# Nanobody designs against a phosphotyrosine protein phosphatase I domain-containing protein

Target sequence: MNKTTKLPTALFVCVHNAGRSQMAEAFFNRLAKGKANALSAGTAPADAIDPTMVEAMREVGIDISGNKPKALTPDMVGQADVVVTMGCGAEGVCPATFVETEEWGLADPRGKPLPEVRTIRDEIRARVVELLNKVEHGNRSTR

Starting nanobody, numbered sequentially along the chain: DVQLQASGGGSVQAGGSLRLSCVASQNIDDFYALGWYRQVPGSQRERVALILDGRTYYAGSVEGRFTISRDNAKNSIYLQMNNLKPEDSAVYYCRAKDEGSYWGQGTQVTVSS

Folding the sequences together gives this model.
């Protein structure tokens, strides 16, 4: 008898859902290997994922070119077990913060050259690895 | 400023029920989110139930057994806990969220085999 029957769910939120949160979602789903799930959203979603982000992710074997930026909804926030924000708050309240959140102070990759995007991508990967370790150890150690 | 007073904890045998109450010092219509959390010593707090945008959400470990509700006239939130299991033993905290985040002081729930 182990855990809940529902997969742990992470939600990654940035402004445009075209860079940081898309990369975080993709890394999380790849590395979780079916043991946890991730979604991403933006507070002001862009029309499409930035081509430089698509290229940076292809370099590490992940194709996000088919993903569509999408707006943050209350259902996403309510269903998530962990919510990570990446600069979604301008003046006022970011809806993701209606629940407890973890803020990742990541540079905005939009408009940056590929070498700089790679640095941000790699930082996101490292943080996702750390987050997965917490989710796995928390589920195992807190029951 | 905002104060939350949680109560209703206690000891119960596995399979039993408890109802937690949380009274707010102001109108609970003013909050964006209302919830119940639990914590065992040495672990992080875990959200078990949430009211957000008129909808309710539950952790998978309690879904179907716990029900969050509210009574605006009494400025109160409740957690009905049915079919309790030893792993539900924890200190339970209510939370209200507007621009700030406010926590009750907690109430102990102990479920014995």
């Amino acid at each position: 008898m182990n855990k809940t029957t529902k997969l742990p769910t992470a939600l990654f939120v940035c402004v445009h859902n075209a860079g940081r949160s898309q990369m975080a979602e993709a890394f999380f789903n790849r590395l979780a290997k079916g043991k946890a799930n991730a979604l991403s959203a933006g507070t002001a979603p862009a029309d499409a994922i930035d081509p430089t982000m698509v290229e940076a992710m292809r370099e590490v074997g992940i194709d996000i070119s088919g993903n569509k930026p999408k707006a943050l909804t209350p259902d996403m926030v309510g269903q998530a077990d962990v919510v990570v924000t990446m600069g979604c708050g301008a003046e006022g309240v970011c809806p993701a913060t209606f629940v407890e959140t973890e803020e990742w102070g990541l540079a905005d990759p939009r408009g940056k050259p590929l070498p700089e995007v790679r640095t941000i991508r790699d930082e996101i990967r490292a943080r996702v690895v750390e987050l997965l370790n917490k989710v796995e150890h928390g589920n195992r150690s807190t029951r | 400023d905002v104060q939350l007073q949680a109560s209703g904890g206690g000891s119960v045998q596995a399979g039993g029920s408890l109802r937690l109450s949380c009274v707010a010092s102001q109108n609970i219509d003013d909050f964006y989110a209302l919830g119940w959390y639990r914590q065992v010593p040495g672990s992080q707090r875990e959200r078990v139930a949430l009211i957000l945008d008129g909808r309710t959400y539950y952790a998978g470990s309690v879904e179907g057994r716990f029900t969050i509700s509210r009574d605006n006239a009494k400025n109160s939130i409740y957690l009905q806990m049915n079919n309790l299991k030893p792993e539900d033993s924890a200190v339970y905290y209510c939370r209200a969220k507007d621009e700030g985040s406010y926590w009750g002081q907690g109430t102990q729930v102990t479920v014995s085999s």

All structures and binding effects described here were inferred by computation, and none was measured.

## The edge of CDR3

The first design made the swap Ser101Ala in the binder's CDR3, and predicted binding was stronger. Neither serine nor alanine kept a steady contact with the target. The new contacts appeared in the binder's framework, where Tyr37 gained a hydrogen bond to the backbone of target Glu100 and Arg47 gained one to the backbone of target Val77. The swap may have acted indirectly, by altering how the loop and the nearby framework settled against the target. This design became the parent, the running best on which later swaps were made.

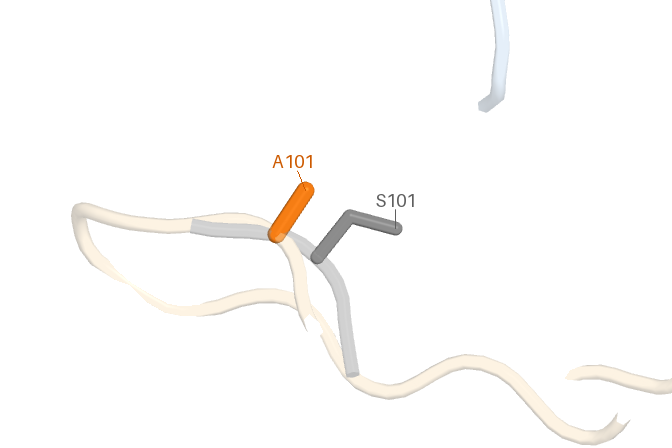
Ser101Ala is shown with the old side chain in gray and the new one in orange, while target residues, blue in these close-ups, are too distant to be drawn. These views use one predicted model apiece and draw its polar contacts as dashes; the text counts only contacts that most of the models share.

## CDR2 and the helix at target Pro74

Combining Asp53Arg with Tyr57Thr in CDR2 gave a much poorer predicted binder. In the parent, Asp53 only grazed target Pro74, whereas Tyr57 hydrogen-bonded to target Asp75 and lay against Asp75, Gly78 and Gln79. The variant could not be placed on the target with confidence. Threonine was probably too short to cover the helix as the tyrosine ring had, but the charge reversal at position 53 could also have contributed. Neither swap was kept.

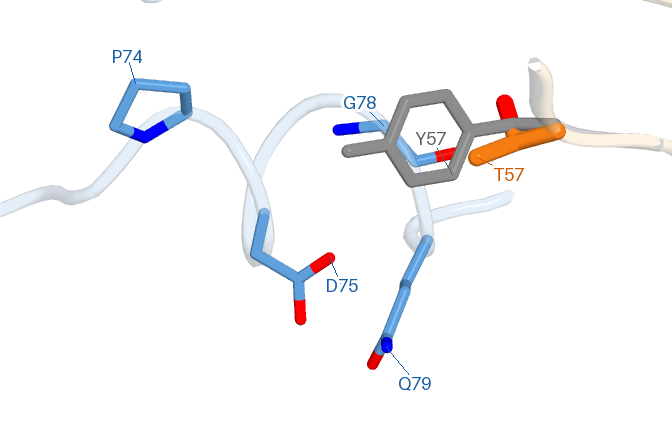
Tyr57Thr is overlaid on the parent's pose beside target Pro74, Asp75, Gly78 and Gln79.

With Asp53Glu alone, the modelled interaction got stronger. Where the binder's aspartate had hardly reached target Pro74, glutamate packed against it. The extra methylene preserved the negative charge and plausibly supplied the reach and nonpolar surface needed to meet the proline ring. The swap was carried forward alongside Ala101.

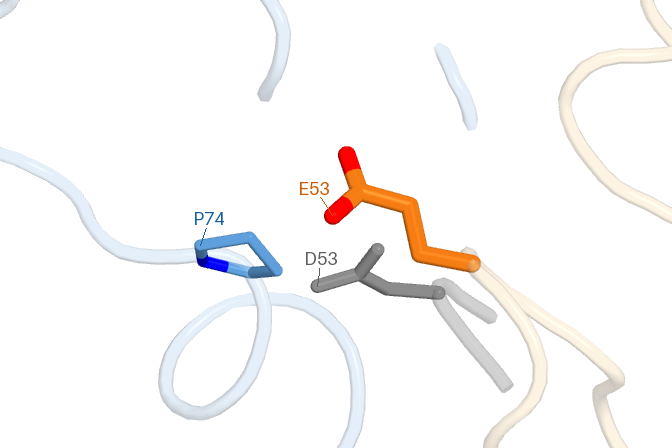
Asp53Glu is shown next to target Pro74.

## The surface around target Phe98 and Val99

The CDR1 pair Phe31Asp and Tyr32Trp had a strongly negative predicted effect. Binder Phe31 had no lasting target contact, while Tyr32 rested on target Phe98, and after the swaps no reliable binding arrangement emerged. Tryptophan may have been too bulky beside Phe98, or replacing a hydrophobic ring with a charge at position 31 may have disturbed the loop. This design could not separate those possibilities, and the parent was retained.

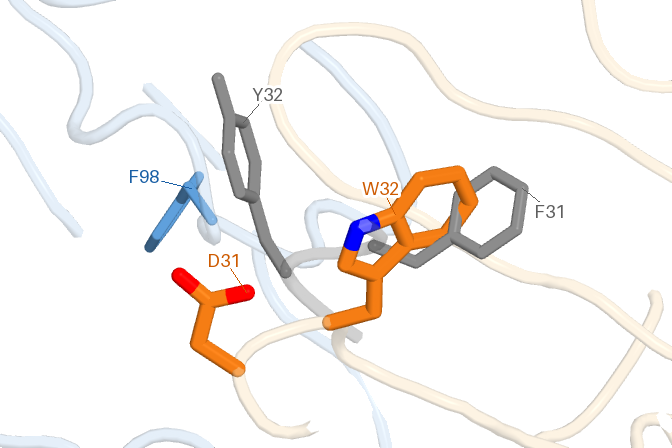
Tyr32Trp and Phe31Asp are shown with target Phe98.

Leu50Gly, in CDR2, was predicted to be highly deleterious. The binder's leucine had packed against target Val99, a good match between two aliphatic side chains, and the glycine variant had no dependable pose. Removing the side chain probably left a gap at Val99 and may also have loosened the binder's backbone. Leu50 stayed.

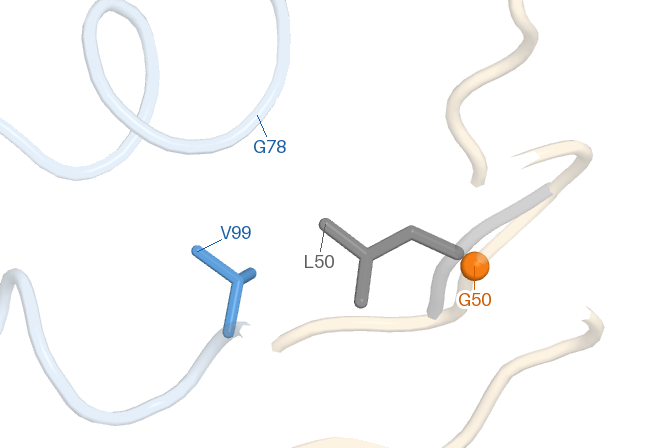
Leu50Gly is laid onto the parent's pose near target Gly78 and Val99.

The next design paired Tyr57His in CDR2 with Arg95Tyr in CDR3, and predicted binding was far weaker. In this parent, Tyr57 lay along target Asp75, Gly78 and Gln79, while Arg95 hydrogen-bonded to the backbone of target Phe98 and packed against Val99. The variant's position on the target was uncertain. Histidine offers a smaller ring than tyrosine, and tyrosine lacks the flexible reach and charged hydrogen-bond donors of arginine. Either change could have accounted for the loss, and both were dropped.

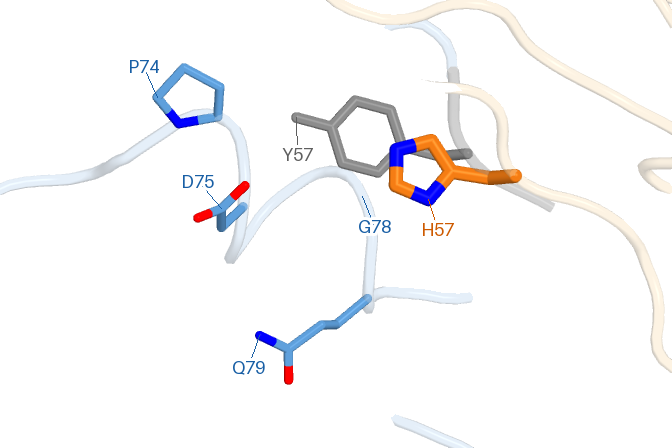
Tyr57His is shown with target Pro74, Asp75, Gly78 and Gln79.

For Leu52Trp in CDR2, the predicted effect was sharply negative. Binder Leu52 had nestled among target Pro74, Val77 and Phe98, bridging the nonpolar faces of two helical segments. With tryptophan there, the complex could not be modelled convincingly. The large, rigid indole likely did not fit the space that leucine filled, so the parent stood.

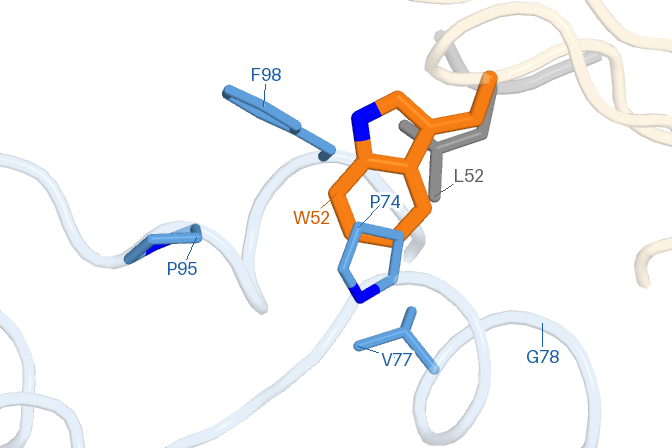
Leu52Trp is shown among target Pro74, Val77, Gly78, Pro95 and Phe98.

Leu52Tyr, at the same binder position, made a much poorer predicted binder. Tyrosine still packed against target Pro74, Val77 and Phe98, just as leucine had, so the contacts alone did not explain the drop. A flat ring with a polar hydroxyl may have suited this nonpolar patch less well than a branched aliphatic group, even while touching the same residues. Leucine was kept.

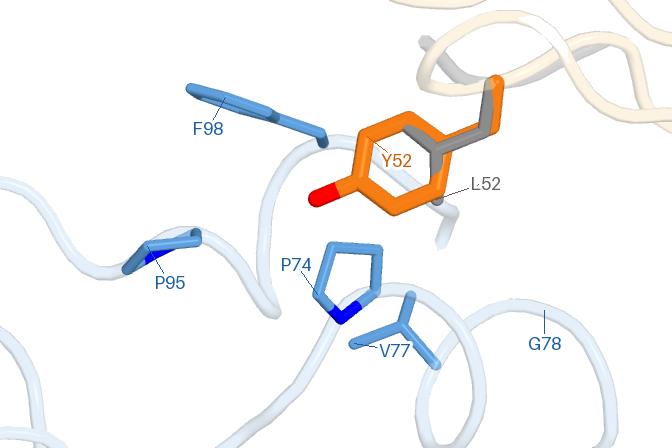
Leu52Tyr is shown among target Pro74, Val77, Gly78, Pro95 and Phe98.

When Tyr32Phe was made on its own in CDR1, the modelled interaction got much weaker. The binder's tyrosine had packed against target Phe98, and the phenylalanine variant found no trustworthy placement. Only a hydroxyl had been removed, and it had shown no hydrogen bond to the target, so the contacts left this large effect unexplained. The swap was not adopted.

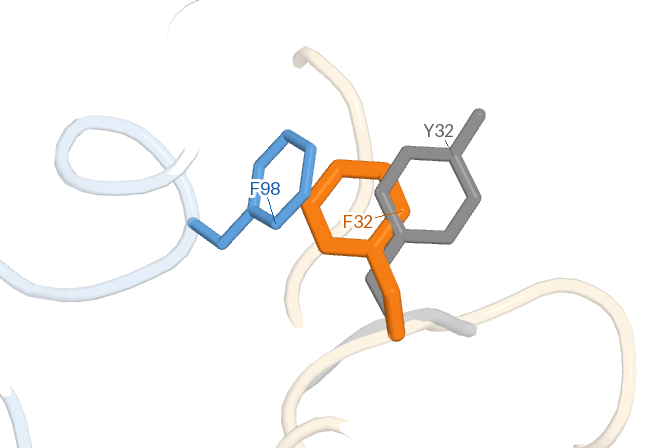
Tyr32Phe is shown beside target Phe98.

## CDR2 and its neighbors

Arg55Asn, in CDR2, was predicted to be neutral. Binder Arg55 had formed a salt bridge with target Asp75 in the starting model but only brushed it in this parent, and asparagine made no steady target contact. Giving up such a variable charge pairing apparently cost little. With no gain from the swap, the parent kept its arginine.

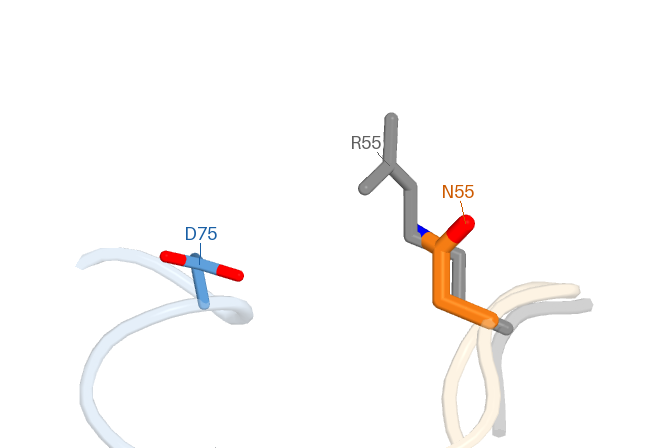
Arg55Asn is shown near target Asp75.

Predicted binding was far weaker with Leu52Thr. The binder lost the leucine that spanned target Pro74, Val77 and Phe98, and no credible pose remained. Threonine is shorter and more polar, and probably left the patch underfilled. Together with the tryptophan and tyrosine results, this suggested that the site needed something close to leucine in both shape and hydrophobicity. The parent was unchanged.

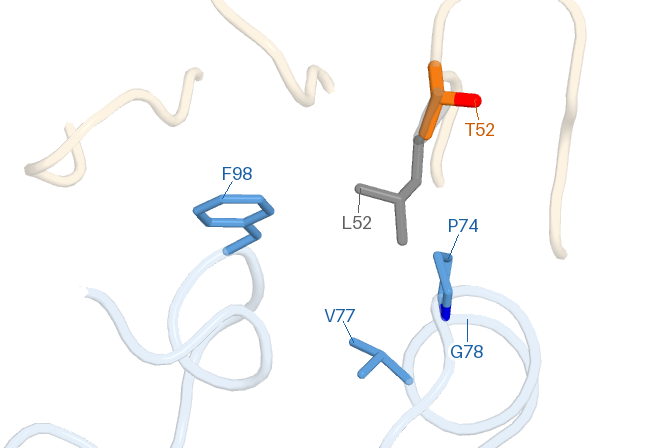
Leu52Thr is superimposed on the parent's pose with target Pro74, Val77, Gly78 and Phe98.

A design with both Tyr32Phe in CDR1 and Leu50Val in CDR2 left predicted binding about the same. Phe32 packed against target Phe98 and Val50 against target Val99, preserving the old pairings, and binder Lys97 picked up a contact with target Thr97. Unlike glycine, valine still presented a nonpolar side chain at position 50. More surprisingly, it offset the large loss seen with Tyr32Phe alone, for reasons the contacts did not make clear. The tyrosine hydroxyl therefore did not appear essential in every context. Neither swap was carried forward.

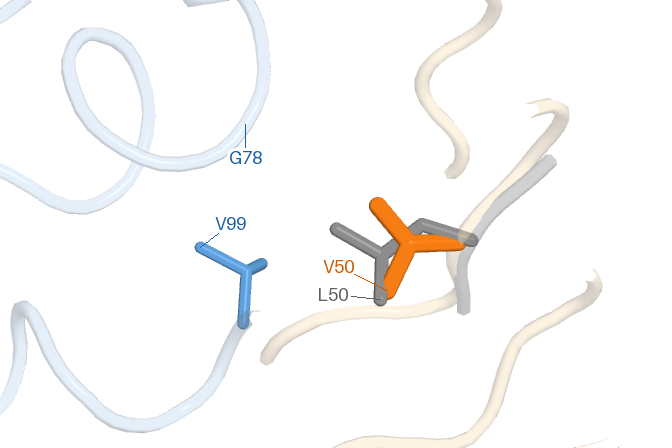
Leu50Val is shown with target Gly78 and Val99.

## CDR3 and the backbone of target Phe98

The predicted effect of Ala59Pro in CDR2 together with Lys97Thr in CDR3 was positive. Binder position 59 made only glancing contact with target Asp81, before and after. At binder position 97, threonine kept the packing that lysine had made on target Phe98 and added a hydrogen bond to its backbone. A short side chain with a hydroxyl suits such a close approach, which made the new bond an attractive explanation. Proline might also have helped by stiffening the binder, and neither swap was tested alone. Both entered the new parent.

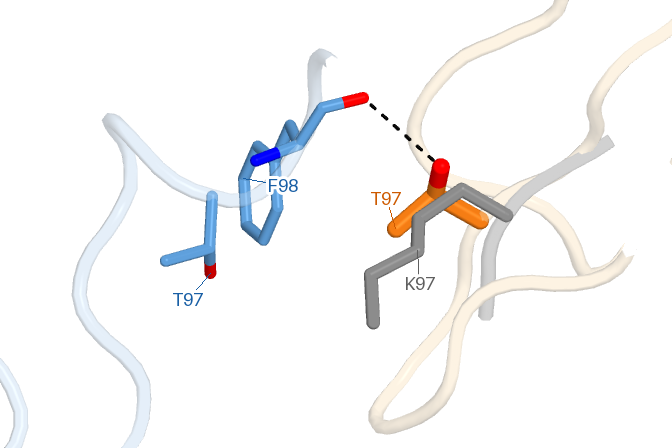
The binder's Lys97Thr is shown against target Thr97 and Phe98.

Arg55Gly in CDR2 and Arg95Val in CDR3 were together predicted to be severely deleterious. In this parent, Arg55 formed a salt bridge with target Asp75, and Arg95 hydrogen-bonded to the backbone of target Phe98 while packing against Val99 and Glu100. Without these arginines, the binding geometry was unresolved. The neutral result for Arg55Asn pointed toward position 95, where valine could neither reach as far nor donate a side-chain hydrogen bond. That remained an inference, since glycine differs from asparagine and the parent had changed. Both arginines were retained.

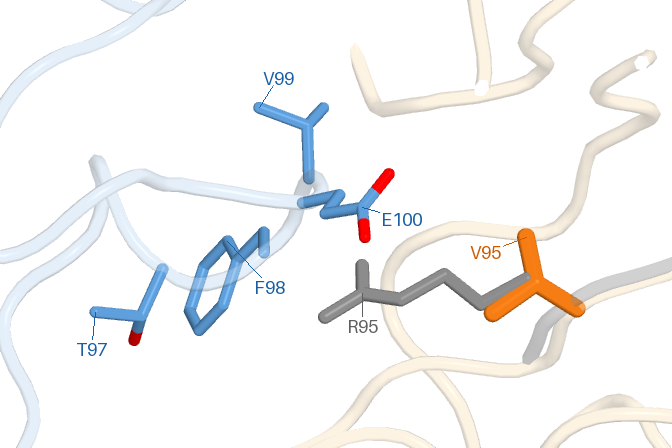
Arg95Val is overlaid on the parent's pose beside target Thr97, Phe98, Val99 and Glu100.

## The loops flanking target Phe98

Tyr32Ile in CDR1 with Asp98His in CDR3 produced a better predicted binder. Isoleucine took over the packing against target Phe98, indicating that an aromatic ring was not required there. Binder Asp98 had only skimmed that same target residue, and histidine had no steady contact. A compact nonpolar side chain may have fitted Phe98 better, or removing a negative charge near an acidic surface may have helped. The contacts did not single out either swap, and both were carried forward.

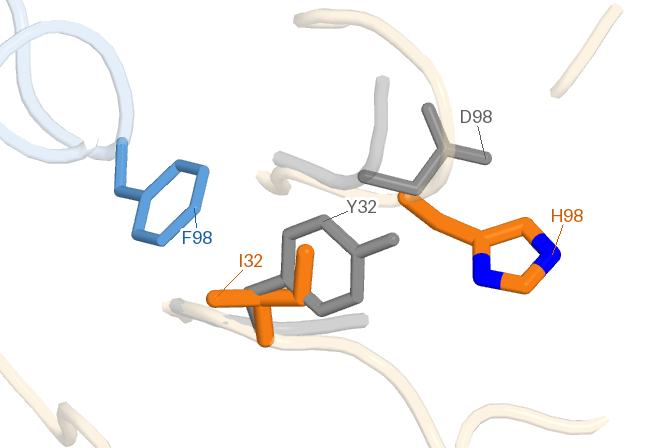
The binder's Tyr32Ile and Asp98His are shown with target Phe98.

With Ile32Trp in CDR1 and Leu52Thr in CDR2, the modelled interaction became far weaker. Binder Ile32 had packed against target Phe98 and Leu52 against Pro74, Val77 and Phe98, and the variant had no well-supported pose. Leu52Thr had already caused a large predicted loss by itself, so this design said little about tryptophan at position 32. Both swaps were discarded.

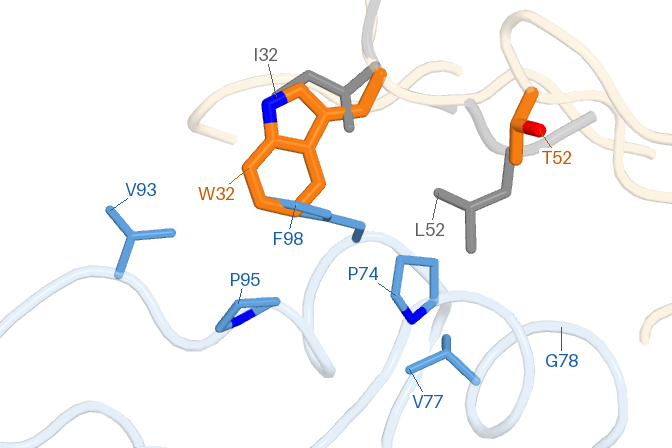
Leu52Thr and Ile32Trp are laid onto the parent's pose among target Pro74, Val77, Gly78, Val93, Pro95 and Phe98.

## The whole interface

The best design overall carried Tyr32Ile, Asp53Glu, Ala59Pro, Lys97Thr, Asp98His and Ser101Ala. It was a far better predicted binder than the starting nanobody, and its interface was modelled with confidence.

Final sequence: DVQLQASGGGSVQAGGSLRLSCVASQNIDDFIALGWYRQVPGSQRERVALILEGRTYYPGSVEGRFTISRDNAKNSIYLQMNNLKPEDSAVYYCRATHEGAYWGQGTQVTVSS

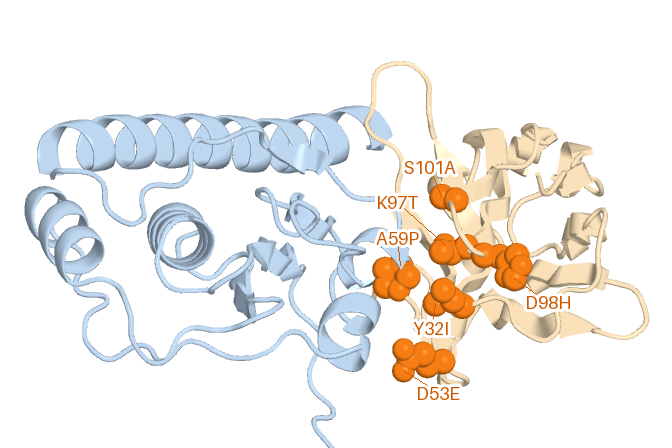
The whole final complex is shown with the target in pale blue, the binder in pale orange and the side chains that differ from the start as orange spheres.

## What this target wants from a binder

The predictions favored closely fitted nonpolar side chains over target Pro74, Val77, Phe98 and Val99. Binder position 52 needed leucine among the residues tried, and position 50 needed an aliphatic group against Val99, with valine tolerated alongside Phe32. Ile32 and Ala33 covered Phe98, while glutamate was preferred to aspartate at position 53, beside Pro74.

Around that core, the favored model used binder side chains to hydrogen-bond to the target's backbone: Arg95 and Thr97 to Phe98, Arg47 to Val77, Gly78 and Ala80, and Tyr37 to Glu100. Target Glu100 also formed a salt bridge with binder Arg45 and packed against Trp103, although these framework residues were never varied. At the other acidic site, target Asp75, the binder's Tyr57 supplied both a hydrogen bond and a ring lying along the helix. Arg55 looked more dispensable, and alanine was favored over serine at binder position 101 despite making no steady contact.

The predictions argued most clearly against tryptophan, tyrosine or threonine at binder position 52, glycine at position 50, and Tyr32Phe without an accompanying change. They also favored keeping Tyr57 and Arg95 and avoiding tryptophan at position 32, though that evidence came only from paired swaps.